The starting design is a 92-residue minibinder that lays its helices against a helix of the target, a fungal pyrroline-5-carboxylate reductase, and pairs a strand with the target's first residues. All structures and binding effects here are computed, not measured.

Target: MTVIGQPNPPLKPEWNAFIHWIFSRCGSVVTLPPHAMDAATSLGGSGPALAALCMEGLADGGVAMGIPRVQANQMAAQVLKGTAALVQSGEHPAILREKVSTPGGCTIGGLLVLEEEGVRGKISRAVREATVVATELGKGKQGANGTRW

Starting design: GRRISIYFVFSFGADDPEDAREFARKFDEILLKALEEFREVLDEVSDNGDDVDDLEEKFEEIADEFAEDLKELAREFNVNLDDAIFILFLRE

The two are predicted to dock like this:
Amino acid sequence: MTVIGQPNPPLKPEWNAFIHWIFSRCGSVVTLPPHAMDAATSLGGSGPALAALCMEGLADGGVAMGIPRVQANQMAAQVLKGTAALVQSGEHPAILREKVSTPGGCTIGGLLVLEEEGVRGKISRAVREATVVATELGKGKQGANGTRW
Amino acid sequence: GRRISIYFVFSFGADDPEDAREFARKFDEILLKALEEFREVLDEVSDNGDDVDDLEEKFEEIADEFAEDLKELAREFNVNLDDAIFILFLRE
């Protein structure tokens, strides 16, 4: 995937079309306004660490319930990969979550724990805080990470 | 330059920030090469009035070379292009 920030001022149309075209041959292309680029950098750059932490949590839950560590890590990785593939194929993540939450099933029980603890809000805040830190470091501000306790 | 690029790759094995910077520098070189070749083709059309089909072939060759250069760079750094996210800051 290539995330392209729209330039200000705009490129000449032929240059813009060529850039989008060569990257579209290498993968998907996403275009964003300039003001969204710090957030895009944070989501793309910090996202792997946030996703890895979530994967560890899934695996830990499996281990606590009797799955050996190696297999729990493998299963958690496969779950995240398969879920991402479904969304990339056109599934909306909220609808996907609803589809697997069968009435009286175990999935809704786990989801309610996450909702009660505000986990979705904490994940979104982690991305917002990473964006703020990245913006401040881009300005050369020392200790930006420590000043937001 | 017309752009500043920041690269994020899951398969980068990102224990070494210097590898990320070196990848970014080489990526920028590959992109600048493709843009310069594009500029040369545009200048030829302006001077010679080349046919539209000839232009498409020349642009295809530039794009194919860019894609091959990127694949070679990715292999050098153990980057999986299917899992990679490239972030391009474009400016004049």

The binder's helices cover target Trp15, Phe18, Trp21 and Phe23, while its Glu60 and Asp64 form salt bridges with target Arg25. Its second strand hydrogen-bonds to the backbone of target Met1, Val3 and Gly5.

Problem: What do F10M, L31F, L88R and L90F do to the starting design?

Solution: The predicted effect is strongly negative, and no reliable pose emerges. Binder Leu88 lies against target Thr2, Ile4 and Phe23, so arginine plausibly brings charge into a greasy patch, though the other mutations may contribute.

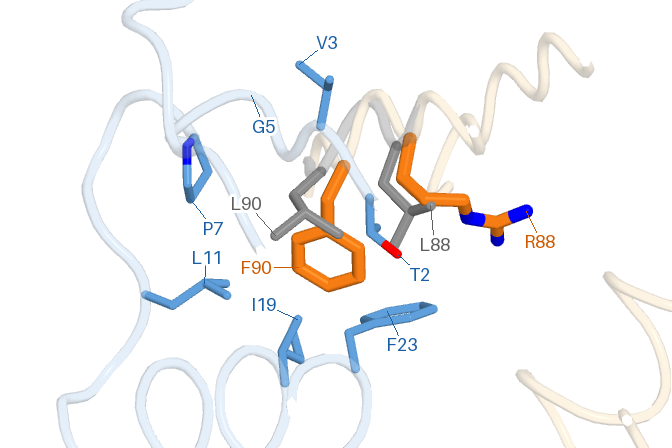
L88R and L90F near target Val3, Ile19 and Phe23, with old side chains gray, new ones orange and target residues blue. Dashes in these pictures mark polar contacts in a single prediction; the description keeps to bonds found in a majority of the models.

Problem: How does a variant with R2E, I6K and F38A fare?

Solution: It ranks far lower and cannot be placed confidently. Alanine removes the ring that covers target Glu14, Trp15 and Phe18, a likely cost. Binder Arg2 also rests on target Trp15, whereas Ile6 makes no lasting contact.

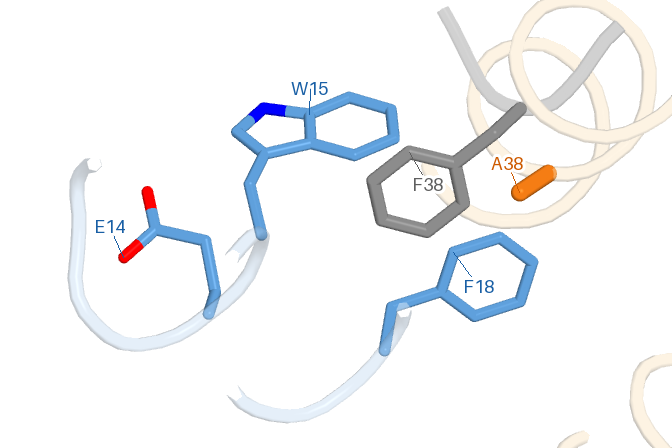
F38A beside target Glu14, Trp15 and Phe18.

Problem: What follows from F10Y, L42I, I62Y and F89Y?

Solution: The variant comes out behind in the prediction. Binder Tyr89 adds hydrogen bonds to target Thr41 and the Met37 backbone. However, Ile42 leaves target Trp15, Tyr62 leaves target Phe18, and Tyr10 only grazes target Pro48. The lost packing may outweigh the polar gains.

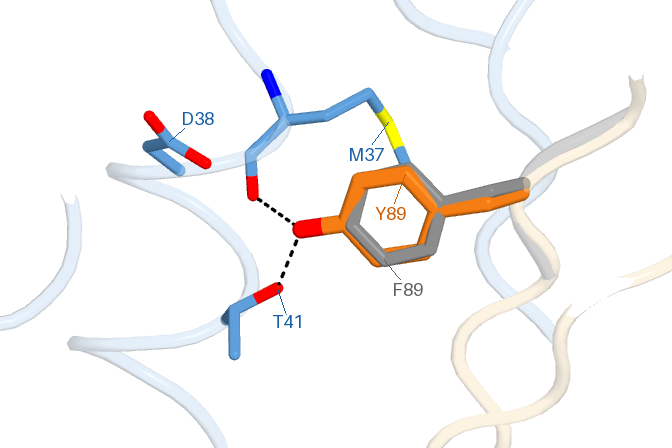
F89Y with target Met37, Asp38 and Thr41.

Problem: What happens with F38H, L88A and F89R?

Solution: They are predicted to impair binding greatly. Binder Ala88 keeps the strand pairing but no longer reaches target Thr2 or Phe23, and His38 loses target Glu14. Arg89 gains a salt bridge with target Asp38, which apparently cannot compensate.

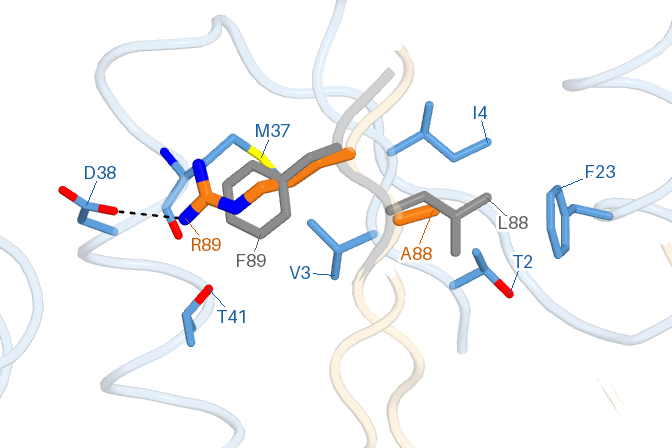
L88A and F89R among target Thr2, Ile4, Phe23, Met37 and Asp38.

Problem: How do R2V, V9L, V52Y and E92N compare?

Solution: This variant ranks higher and becomes the best design so far, with all four carried forward. Binder Val2 adds target Leu11 to its Trp15 contact, and Leu9 reaches target Thr41 and Gly44. Asn92 hydrogen-bonds to the backbone of target Pro9 and Pro10, which suits a small amide. Tyr52 makes no regular contact. Broader coverage probably helps, but no mutation can be credited alone.

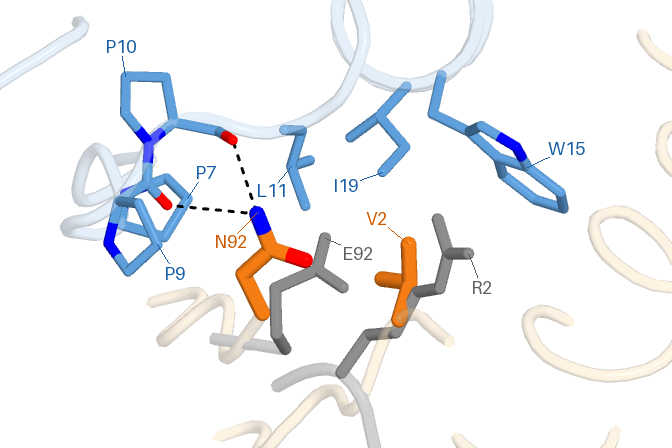
E92N and R2V near target Pro9, Pro10, Leu11 and Trp15.

Problem: What comes of adding V2A, L35D, A63V and F89P?

Solution: The result is a much poorer predicted binder, without a dependable pose. Binder Asp35 puts charge where leucine meets target Trp15, Phe18 and Ile19. Pro89 lacks a backbone amide hydrogen and may distort the binder's pairing strand.

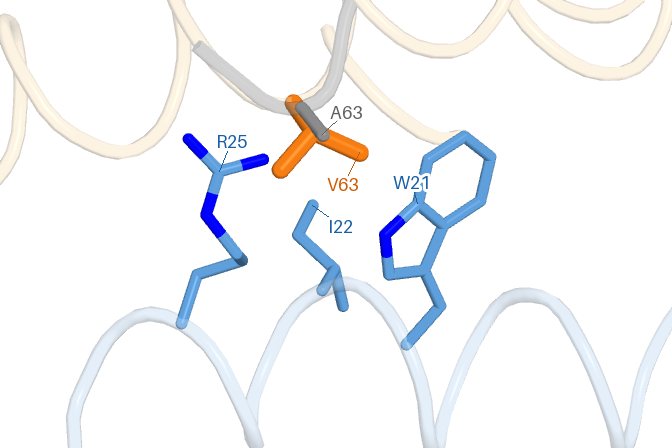
A63V beside target Trp21, Ile22 and Arg25.

Problem: Where do L9S, L35F, F66L and F86S leave the design?

Solution: It falls far behind the best design so far, and its placement is uncertain. The serines remove bulk that meets target Thr41, Gly44 and Thr2, while Leu66 replaces the ring against target Ile22, Phe23 and Cys26. Binder Phe35 stays hydrophobic but may fit less well than leucine.

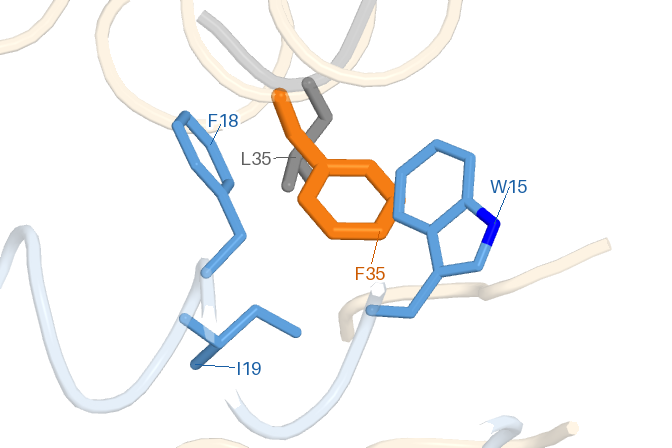
L35F, laid onto the earlier design's pose, with target Trp15, Phe18 and Ile19.

Problem: What is the effect of L35D, A67L, L90N and N92I?

Solution: The prediction is sharply negative, with no trustworthy pose. Binder positions 35 and 90, both against target Ile19, turn polar, which likely undermines their packing. Ile92 also lacks the side-chain amide available for bonding to the target's loop.

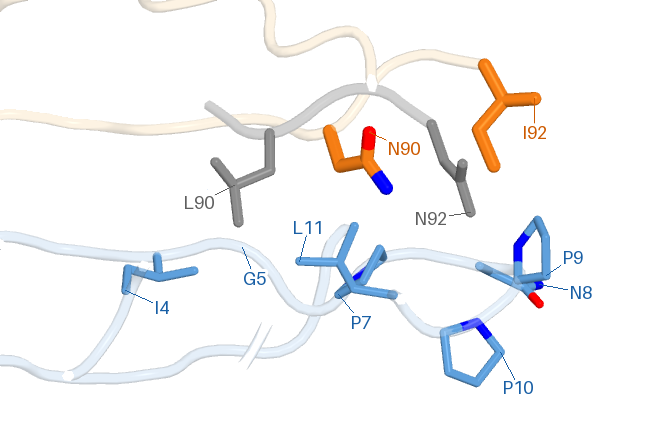
L90N and N92I near target Ile4, Pro7, Pro9 and Pro10.

Problem: How does the design respond to V2A, F10Y, F89E and L90F?

Solution: It ranks much lower. Binder Ala2 loses target Leu11 and Trp15, and Tyr10 loses target Pro48, while Glu89 still touches target Met37. Phe90 trades target Ile4 for Leu11, and binder Asn92 loses its hydrogen bonds, perhaps displaced by the larger ring.

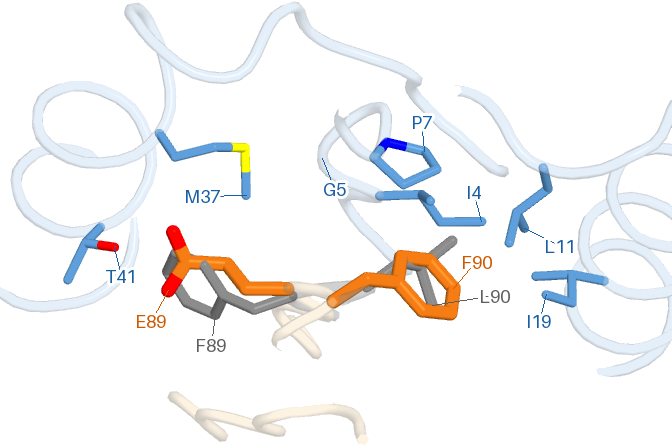
L90F and F89E with target Ile4, Leu11, Ile19 and Met37.

Problem: What do L42Y, A63Q and N92K bring?

Solution: Predicted binding is greatly impaired. Binder Gln63 gains hydrogen bonds to target Arg25 and the Trp21 backbone. Yet Tyr42 shifts from target Trp15 to Glu14, and Lys92 gives up the bonds to the target's loop, losses that may matter more.

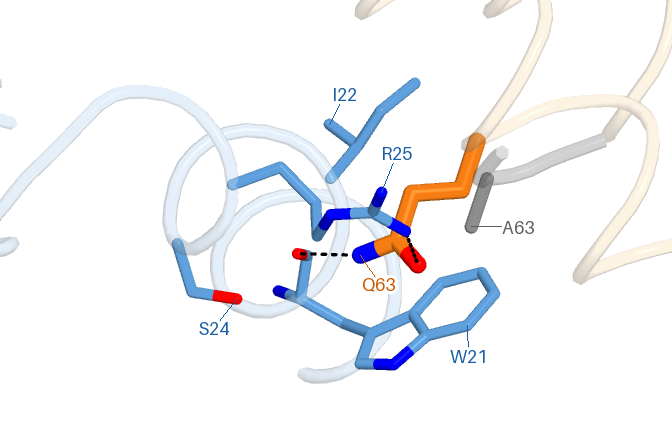
A63Q among target Trp21, Ile22 and Arg25.

Problem: How do F27L, A63P and F66H perform?

Solution: They come out far behind in the prediction. Binder Leu27 loses target Phe23, Pro63 loses target Trp21 and Arg25, and His66 merely brushes target Trp21 and Ile22. Proline may disturb the binder's helix, and histidine is a more polar partner for this hydrophobic face.

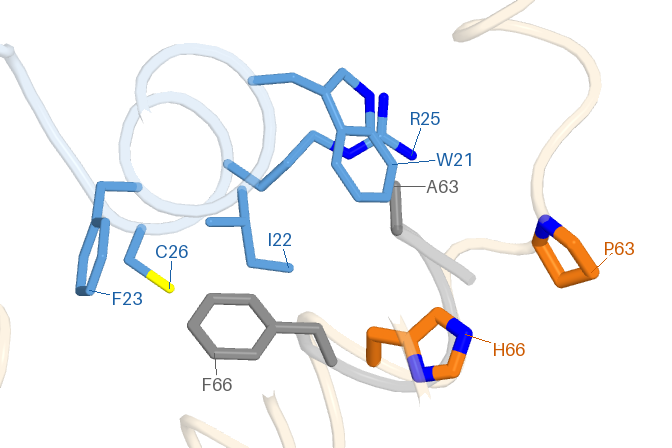
F66H and A63P facing target Trp21, Ile22, Phe23 and Arg25.

Problem: What results from A67D, F89M and L90P?

Solution: The variant is a better predicted binder, and all three mutations pass into the new best design so far. Binder Met89 keeps target Met37 and adds Gly5, Pro7 and Pro34, suggesting that a flexible nonpolar chain fits this site. Pro90, just beyond the paired stretch, keeps target Ile4 and Ile19 and swaps Pro7 for Leu11. Asp67 only skims target Arg25 and Cys26. Their separate contributions are unknown.

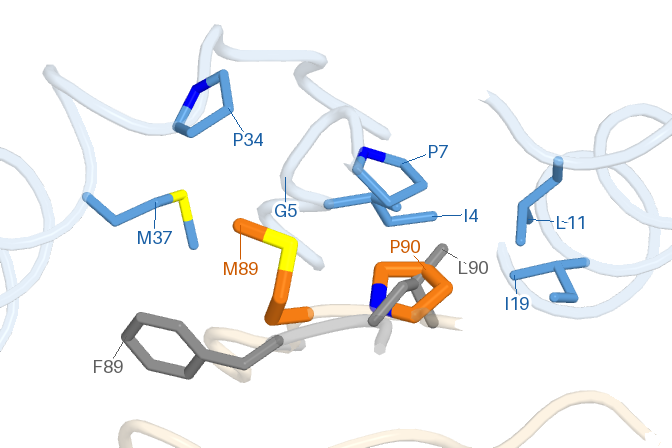
L90P and F89M among target Ile4, Pro7, Leu11, Pro34 and Met37.

Problem: What changes with F8I, A63V and M89K?

Solution: The predicted effect is heavily negative. Binder Lys89 bonds to target Asp38 and Thr41 but abandons Gly5, Pro7 and Pro34. Ile8 loses target Gly44 and Gly45, whose exposed backbone may suit a flat ring. Val63 retains alanine's partners.

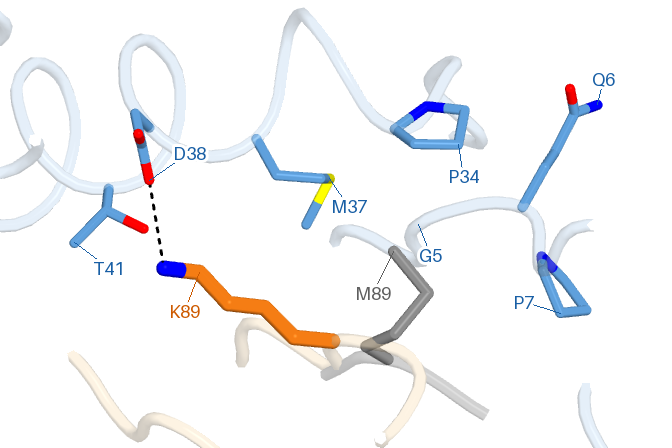
M89K near target Pro7, Pro34, Asp38 and Thr41.

Problem: How does a variant carrying F38L, E60G and D64M rank?

Solution: It ranks far lower. Binder Gly60 and Met64 remove the salt bridges to target Arg25, and glycine may also loosen the helix. Leu38 keeps target Trp15 and Phe18 but loses Glu14.

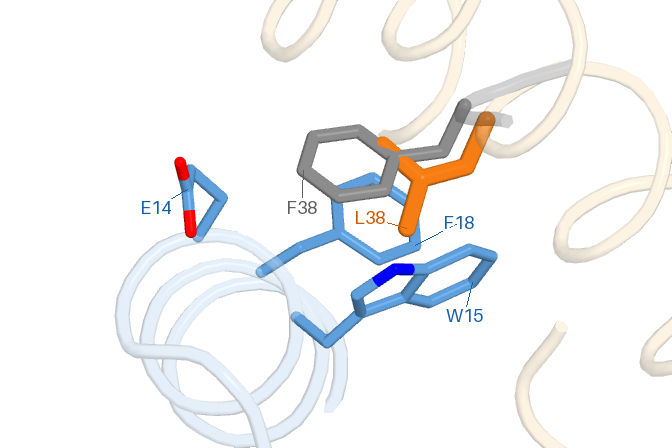
F38L against target Glu14, Trp15 and Phe18.

Problem: What is the outcome of L35K, L88F, R91A and N92Q?

Solution: This is a far poorer predicted binder. Binder Phe88 adds target Ile4 and Ile19, Ala91 bonds through its backbone to target Trp15, and Gln92 bonds to the target's loop. Lys35 loses target Ile19 and brings charge to a hydrophobic site, a possible cause, but the contacts do not fully explain the drop.

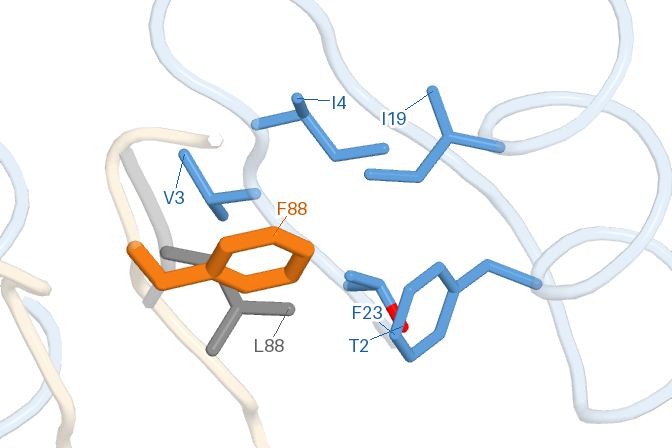
L88F with target Thr2, Ile4, Ile19 and Phe23.

The best design overall carries R2V, V9L, V52Y, A67D, F89M, L90P and E92N. It ranks far higher than the start, with a confidently predicted interface.

Final design: GVRISIYFLFSFGADDPEDAREFARKFDEILLKALEEFREVLDEVSDNGDDYDDLEEKFEEIADEFDEDLKELAREFNVNLDDAIFILMPRN

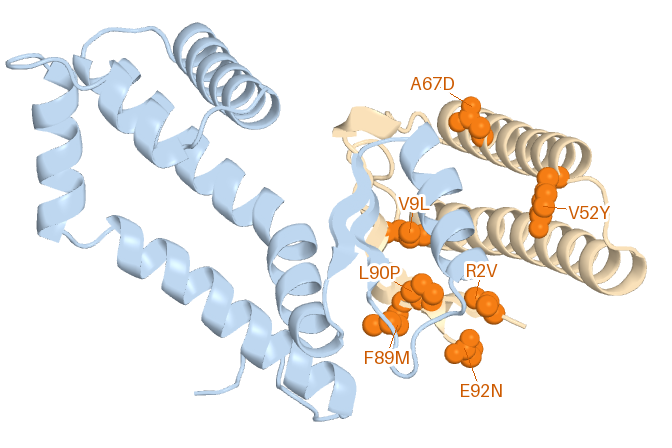
The final complex, target pale blue and binder pale orange, with side chains that differ from the start as orange spheres.

Because mutations come in groups, preferences at single positions are inferences. The predictions favor hydrophobic cover for the target's Trp15-to-Cys26 helix: binder Leu35, Phe38 and Leu42 around target Trp15, and binder Phe27 and Phe66 at target Phe23. They also favor a small Ala63, with acidic Glu60 and Asp64 facing target Arg25.

Along the target's first residues, they favor backbone pairing through binder Phe86 and Leu88, followed by nonpolar Met89 and Pro90, with Asn92 bonding to the target's loop. Binder Val2 covers target Leu11, while binder Phe8 and Phe10 cover target Gly44, Gly45 and Pro48. The predictions disfavor charge at binder positions 35, 88 and 89, smaller replacements for the contacting phenylalanines at 8, 27, 38, 66 and 86, and new polar bonds gained at the expense of packing.